Mutating a nanobody against a Syntrophotalea protein

The target is a putative Se/S carrier protein-like domain-containing protein from Syntrophotalea, possibly a single domain of it.

Target sequence: MINDDELIALFNAPTRVLKAEKVLRKAGLPCRLIPAPREVAEGCALALRFNVSEQDAILAELHRQALQPRRTYRKQDGYFHLIPLKQDP

Starting nanobody, numbered sequentially like the target: QVQLQESGGGLVQAGGSLRLSCAASGNIRIIIYMGWYRQAPGKEREFVASISYFGSTDYADSVKGRFTISRDNAKNTVYLQMNSLKPEDTAVYYCAVMAILPGSPDDLYSYWGQGTQVTVSS

The predicted pose of the binder on its target:
Amino acid sequence: MINDDELIALFNAPTRVLKAEKVLRKAGLPCRLIPAPREVAEGCALALRFNVSEQDAILAELHRQALQPRRTYRKQDGYFHLIPLKQDP
Amino acid sequence: QVQLQESGGGLVQAGGSLRLSCAASGNIRIIIYMGWYRQAPGKEREFVASISYFGSTDYADSVKGRFTISRDNAKNTVYLQMNSLKPEDTAVYYCAVMAILPGSPDDLYSYWGQGTQVTVSS
Repeated sequence: MINDDELIALFNAPTRVLKAEKVLRKAGLPCRLIPAPREVAEGCALALRFNVSEQDAILAELHRQALQPRRTYRKQDGYFHLIPLKQDP
Repeated sequence: QVQLQESGGGLVQAGGSLRLSCAASGNIRIIIYMGWYRQAPGKEREFVASISYFGSTDYADSVKGRFTISRDNAKNTVYLQMNSLKPEDTAVYYCAVMAILPGSPDDLYSYWGQGTQVTVSS
């Protein structure tokens, strides 16, 4: 389901995953709805998968729409690595 | 209670085609995710194809270009058109559904079908 150099975004509720996919599709930003991998599953069992090449555009659009994911991971070398949230001072 | 009814399996010659269907019935608000998985004897269950409510699809590499998933949201039914079948496609195929039910907007429910046998002879 997930290859290296792909990211997954996790959300607190299934309605937020639906809205997130809808807004990204409308913006022409490619993503796929997948079951959350068991290694990182938390909250909603569905997640959005997208390629690292779209990471900045996708995360910016989700932020703009007030749909910031609870957590975002990148798969690299067979493992999931948490993408840190930007901390405000 | 949600029930899944799978159909369309059977015996087919290599190179042939089959179309699987899975209809979900019951008190359902919206089905967010519908997918097909398969399990051959002695192997782990593996992902085949999936489709979101908005029509976004995903496929395992082993079936890309040969299988096509589609759904009819009005009938809560998912289809898998399987073309150019190979003996390696022989497995029990399972329908999987993830849905929001009325009265529980924050919960996501998962359902699995009983499975339908697909056998591809050489």

All structures and binding effects here are predictions from computer models, not measurements.

1. Q: What does M98G do to the predicted strength of the complex? A: It weakens it greatly. In CDR3, M98 rests against target A45 and L46. Glycine presumably leaves that greasy patch uncovered, and the candidate has no reliable placement.

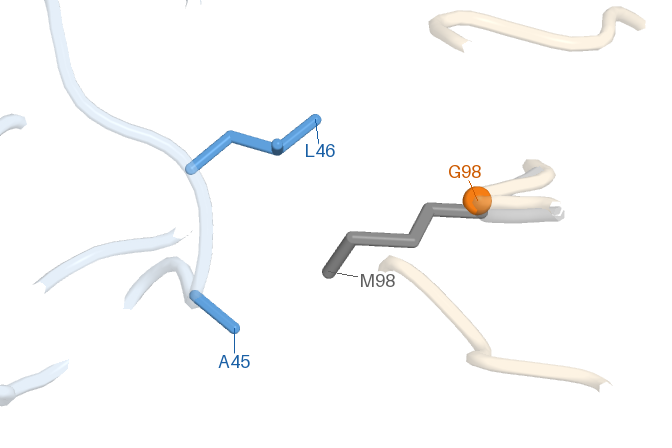
M98G overlaid on the earlier pose near target A45 and L46, with the old side chain gray, the new orange and the target blue. Throughout, dashed lines are the polar contacts of just the one model drawn; some don't hold up in repeat predictions, and the text doesn't count them.

2. Q: Is the D106V candidate worth pursuing for binding? A: No, predicted binding is far worse. D106 in CDR3 only grazes target A13 and P14, yet with valine the model cannot settle on a complex. Such faint contacts do not explain the loss.

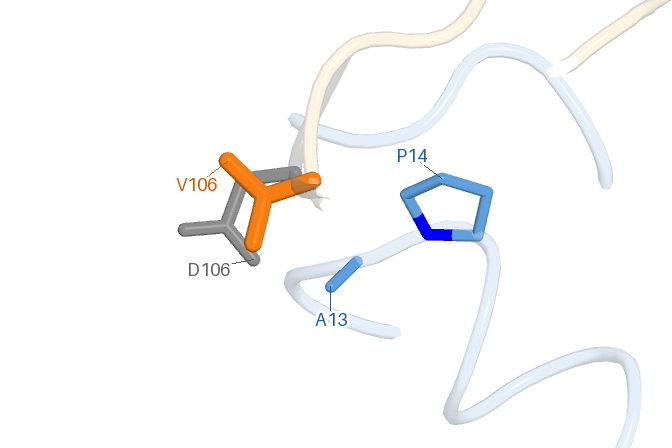
D106V overlaid on the earlier pose beside target A13 and P14.

3. Q: With I100R, is modelled binding tightened or loosened? A: Greatly loosened. I100 in CDR3 lies against P14 and T15 on a target helix. A long, charged arginine probably suits that uncharged spot poorly, and no dependable pose emerges.

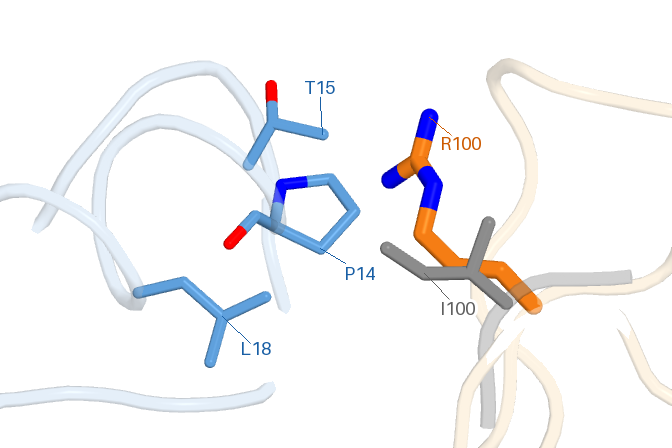
I100R overlaid on the earlier pose near target P14, T15 and L18.

4. Q: How does D58P affect the computed strength of the complex? A: It falls sharply. D58 in CDR2 forms a salt bridge with target R49. Proline removes the charge and restricts the backbone, and either could explain why the docking becomes uncertain.

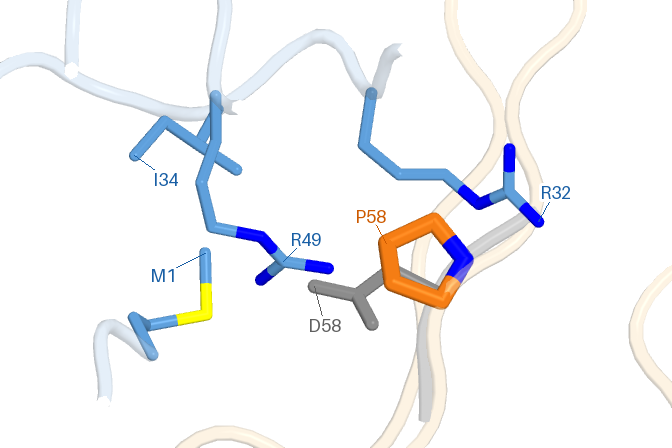
D58P overlaid on the earlier pose near target R32, I34 and R49.

5. Q: Does S52K merit following up? A: No, it is predicted to bind far worse. S52 in CDR2 hydrogen-bonds to target E21 and nestles against target L33. Lysine could in principle pair with the glutamate but may be too long for the space, and no convincing pose results.

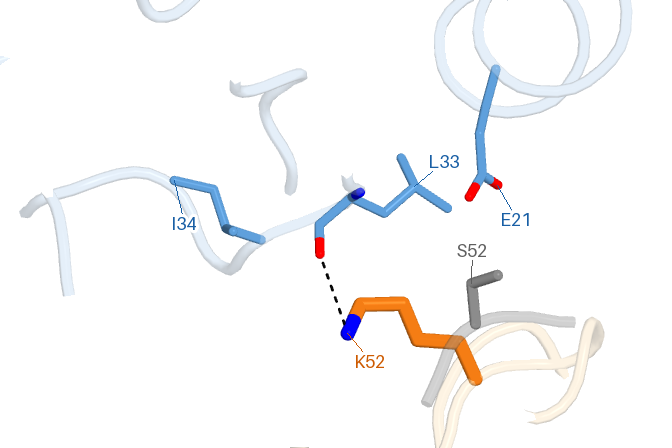
S52K with target E21, L33 and I34.

6. Q: Does Y33R tighten or loosen predicted binding? A: It loosens it severely. The binder's Y33, in CDR1, covers L33, P35 and L46 on the target's strands. Arginine leaves the placement unresolved, plausibly because this hydrophobic surface cannot accommodate a charge.

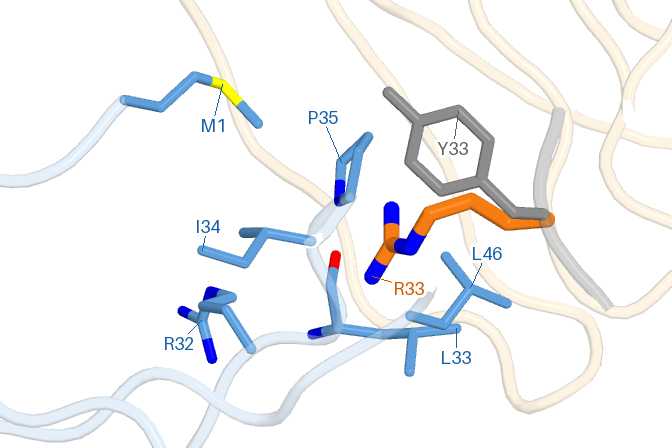
Y33R overlaid on the earlier pose near target L33, P35 and L46.

7. Q: What does S56E do to the modelled complex? A: It weakens it greatly. S56 in CDR2 brushes target E21, R25, C31 and R32. Despite the nearby arginines, glutamate yields no trustworthy pose, perhaps because target E21 repels it.

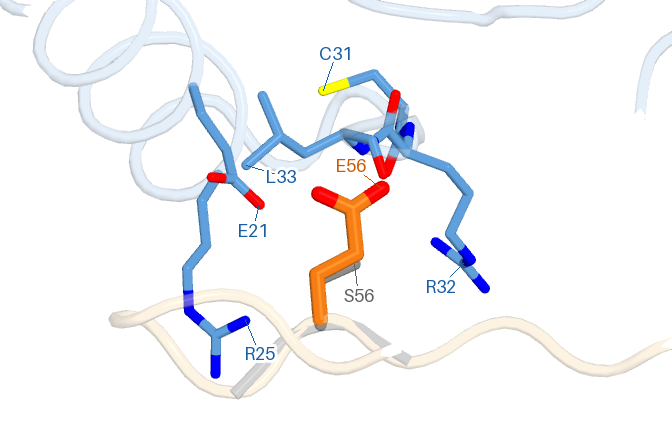
S56E overlaid on the earlier pose near target E21, R25, C31 and R32.

8. Q: Is S52R worth pursuing? A: No, computed binding is far worse. Like lysine, arginine replaces the serine touching target E21 and L33 and leaves the docking uncertain. Together these candidates suggest there is little room for a long, positive side chain.

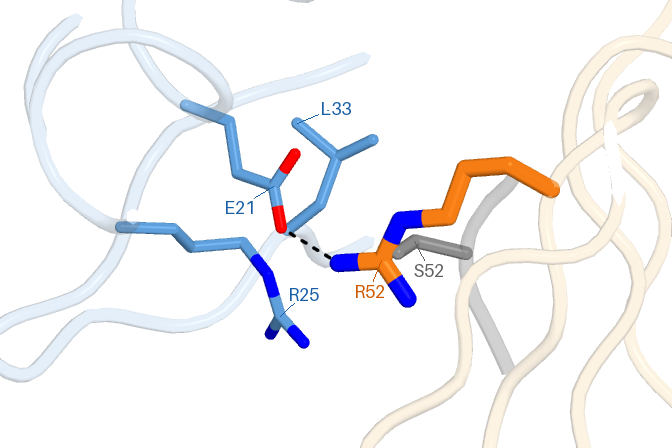
S52R with target E21, R25 and L33.

9. Q: With Y33L, is predicted binding tightened or loosened? A: Tightened. Leucine keeps the tyrosine's contacts with target L33, P35 and L46 and adds target I34, while binder S56 gains a hydrogen bond to target E21. A compact hydrophobic group seems to fit these strands better than the ring. This candidate replaces the starting design as the current lead.

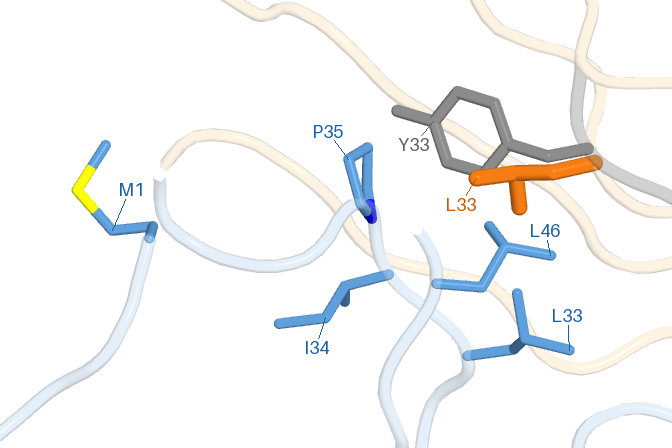
Y33L with target L33, I34, P35 and L46.

10. Q: What does I30W+D107L do to the predicted strength of the complex? A: It weakens it. I30 in CDR1 skims target L18, whereas tryptophan makes no lasting contact. In CDR3, position 107 grazes target P14 before and after. The added hydrophobic bulk apparently finds nothing to grip, though neither mutation can be blamed alone.

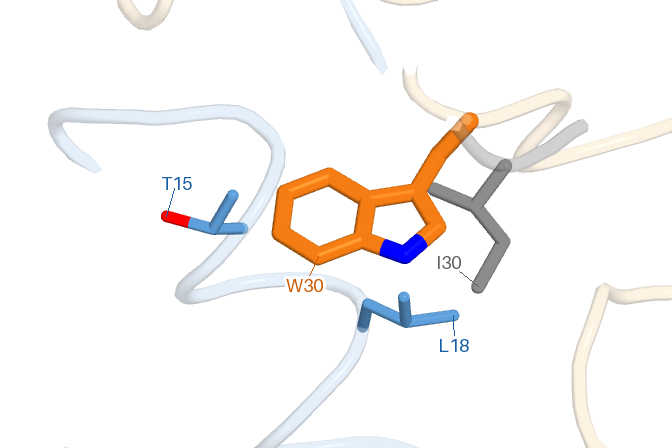
I30W with target T15 and L18.

11. Q: Is the T57E candidate worth pursuing? A: Yes, it is predicted to bind better. This CDR2 position keeps its backbone hydrogen bond to target R32, while binder L33 loses touch with target L46. The contacts do not explain the gain, although negative charge may suit a surface bearing arginines. T57E joins Y33L in the current lead.

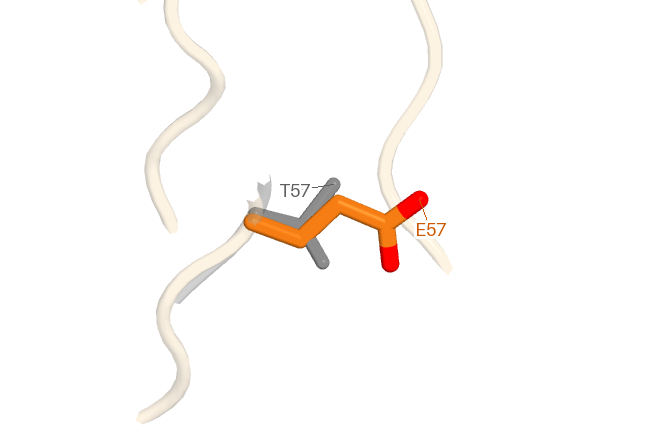
T57E, with no target residue close enough to be drawn.

12. Q: With S56F+S110R, is modelled binding tightened or loosened? A: Greatly tightened. Phenylalanine trades the serine's hydrogen bond to target E21 for packing against target E21, R25 and C31. Its ring probably uses the nonpolar stems of the charged side chains. In CDR3, R110 lightly reaches target P35 and C44, where serine had no stable contact.

Binder I30 and Y53 now press on target L18, and binder L33 regains target L46, though binder I32 leaves target L33. This candidate cannot divide the credit between its mutations, and both enter the current lead.

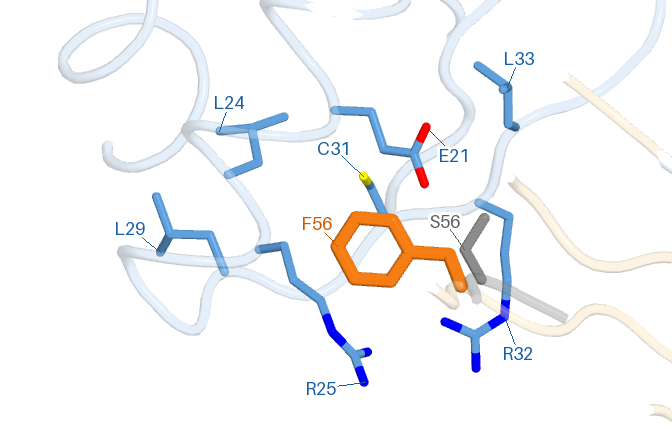
S56F with target E21, R25, C31 and neighbouring residues.

13. Q: What does L33G+G55K do to the computed strength of the complex? A: It weakens it drastically, and no reliable pose remains. Glycine removes the side chain covering target L33, I34, P35 and L46. Lysine replaces a CDR2 glycine lying close to target E21 and R25. Lost packing, crowding or both could be responsible.

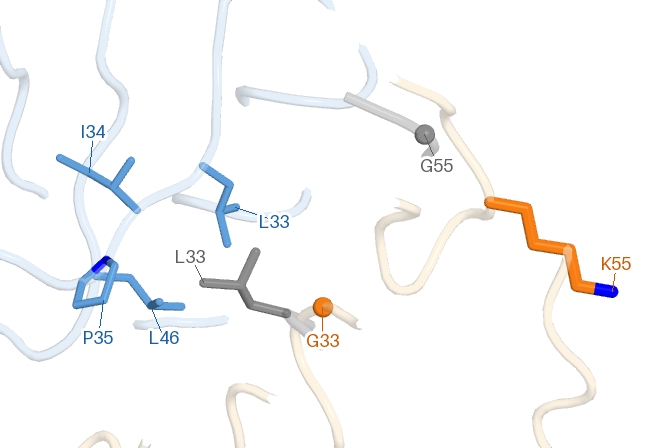
L33G+G55K with target L33, I34, P35 and L46.

14. Q: Does Y53R merit following up? A: No, predicted binding is far worse. Arginine keeps this CDR2 position's contact with target L18 and adds a backbone hydrogen bond to target E21, while binder D58 gains a salt bridge to target R32. However, binder L33 loses target P35, and binder L108 loses target C44. The polar gains apparently cannot offset poorer packing.

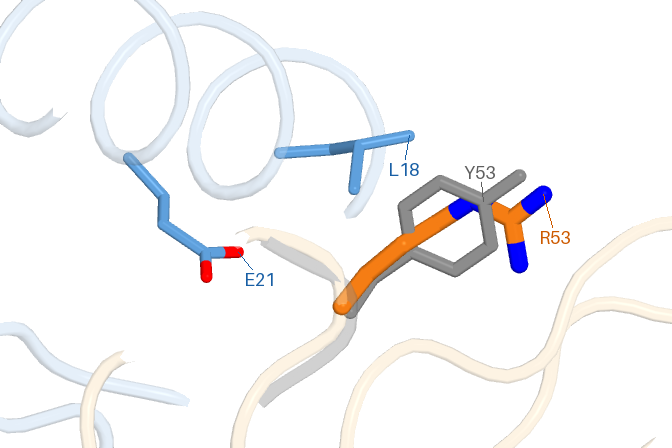
Y53R with target L18 and E21.

15. Q: Does Y53R+Y109D tighten or loosen predicted binding? A: It loosens it greatly. R53 still meets target L18, and position 109 in CDR3 grazes target C44 as either residue. Binder I30 loses target L18, binder L33 loses target L46, and binder F54 loses its backbone hydrogen bond to target E21. Y53R alone is already costly, so the effect of Y109D is unclear.

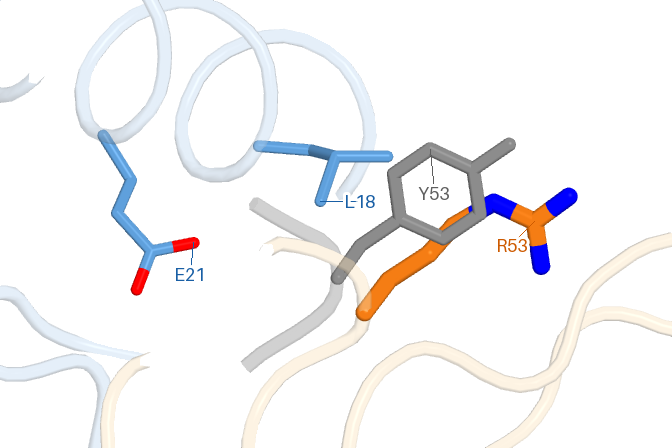
Y53R in the double mutant, with target L18 and E21.

16. Q: What does F56V+D106F do to the modelled complex? A: It weakens it greatly. The binder settles in a different position, where valine touches target E21, K22 and R25 but misses C31. F106 meets target G43 instead of brushing A13 and P14.

Binder F54 and L108 pick up target K19 and P35 respectively, but binder I30, I32 and L33 lose target L18, P14 and L33. The dislodged CDR1 may account for the drop, and either mutation could cause it.

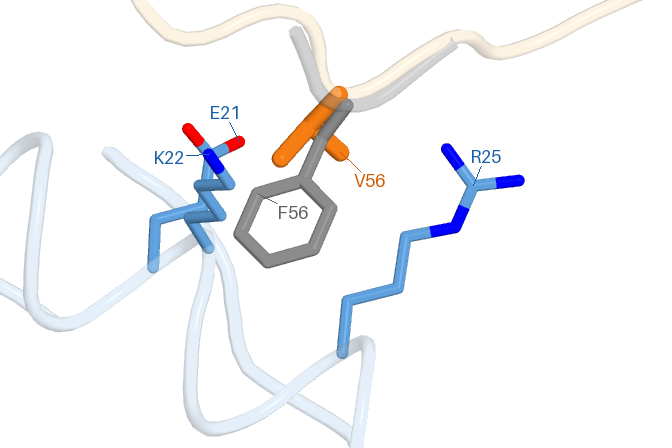
F56V with target E21, K22 and R25, the old binder overlaid on the new pose.

17. Q: Is F56S worth pursuing? A: No, it is expected to bind worse. Serine hydrogen-bonds to target E21 and the backbone of target C31 but gives up the ring's packing. Binder I32 regains target L33, while binder I30 and Y53 lose target L18 and binder L33 loses target L46. Because R110 stays, this reversal shows that F56 itself contributes to the predicted gain.

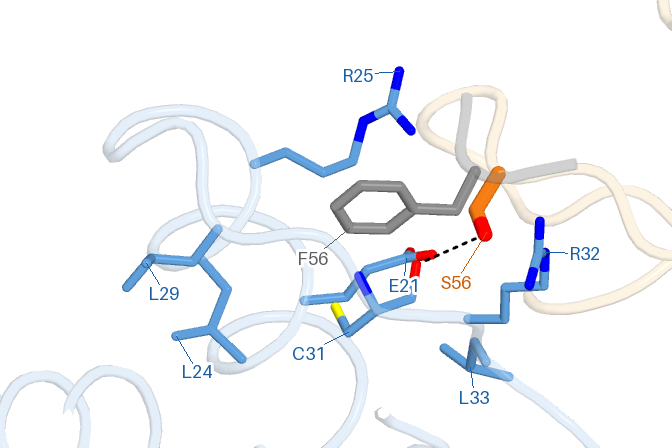
F56S with target E21, R25, C31 and neighbouring residues.

18. Q: With F54E+D106F, is predicted binding tightened or loosened? A: Loosened. Glutamate at CDR2 position 54 keeps contact with target E21 and K22 and the backbone hydrogen bond to target R25. It loses the ring's contact with target L18 and the backbone bond to target E21. Position 106 still only skims target A13 and P14. Uncovering that leucine is a plausible cause, but the mutations are not separated.

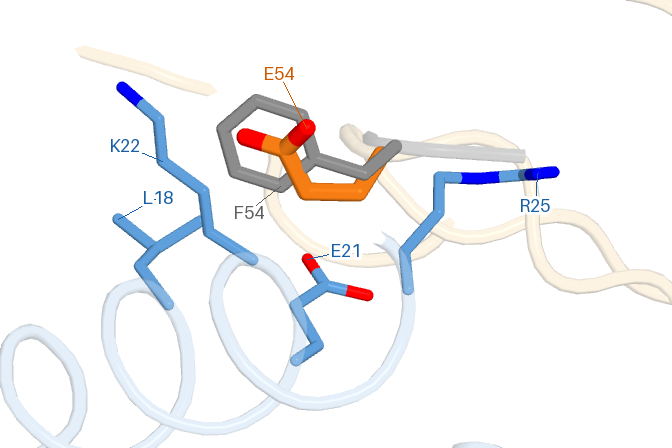
F54E with target L18, E21, K22 and R25.

The best design overall is candidate 12, carrying Y33L+S56F+T57E+S110R. It has a confidently modelled interface and is predicted to bind far better than the starting nanobody.

Final sequence: QVQLQESGGGLVQAGGSLRLSCAASGNIRIIILMGWYRQAPGKEREFVASISYFGFEDYADSVKGRFTISRDNAKNTVYLQMNSLKPEDTAVYYCAVMAILPGSPDDLYRYWGQGTQVTVSS

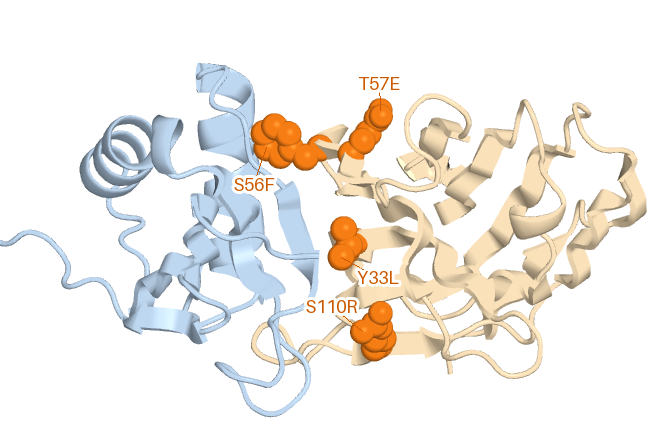
The final complex, with the target pale blue, the binder pale orange and the side chains that differ from the start as orange spheres.

The predictions favor hydrophobic cover for the target's strands. Leucine at binder position 33 spans target L33, I34, P35 and L46, supported by binder M98 and L108. Along the target's helical face, binder I32 and I100 meet P14, binder I30, Y53 and F54 gather around L18, and an aromatic ring at binder position 56 lies against E21 and R25.

The favored polar residues are all in CDR2: a small S52 bonding to target E21, an acidic D58 paired with target R49, and E57 beside target R32. The value of binder R110 on its own is unresolved.

The predictions argue against long, positive side chains at binder positions 33, 52, 53 and 100, and against glycine at 98, proline at 58, glutamate at 56 and valine at 106. They also discourage trading the packing at binder positions 53 and 56 for extra hydrogen bonds.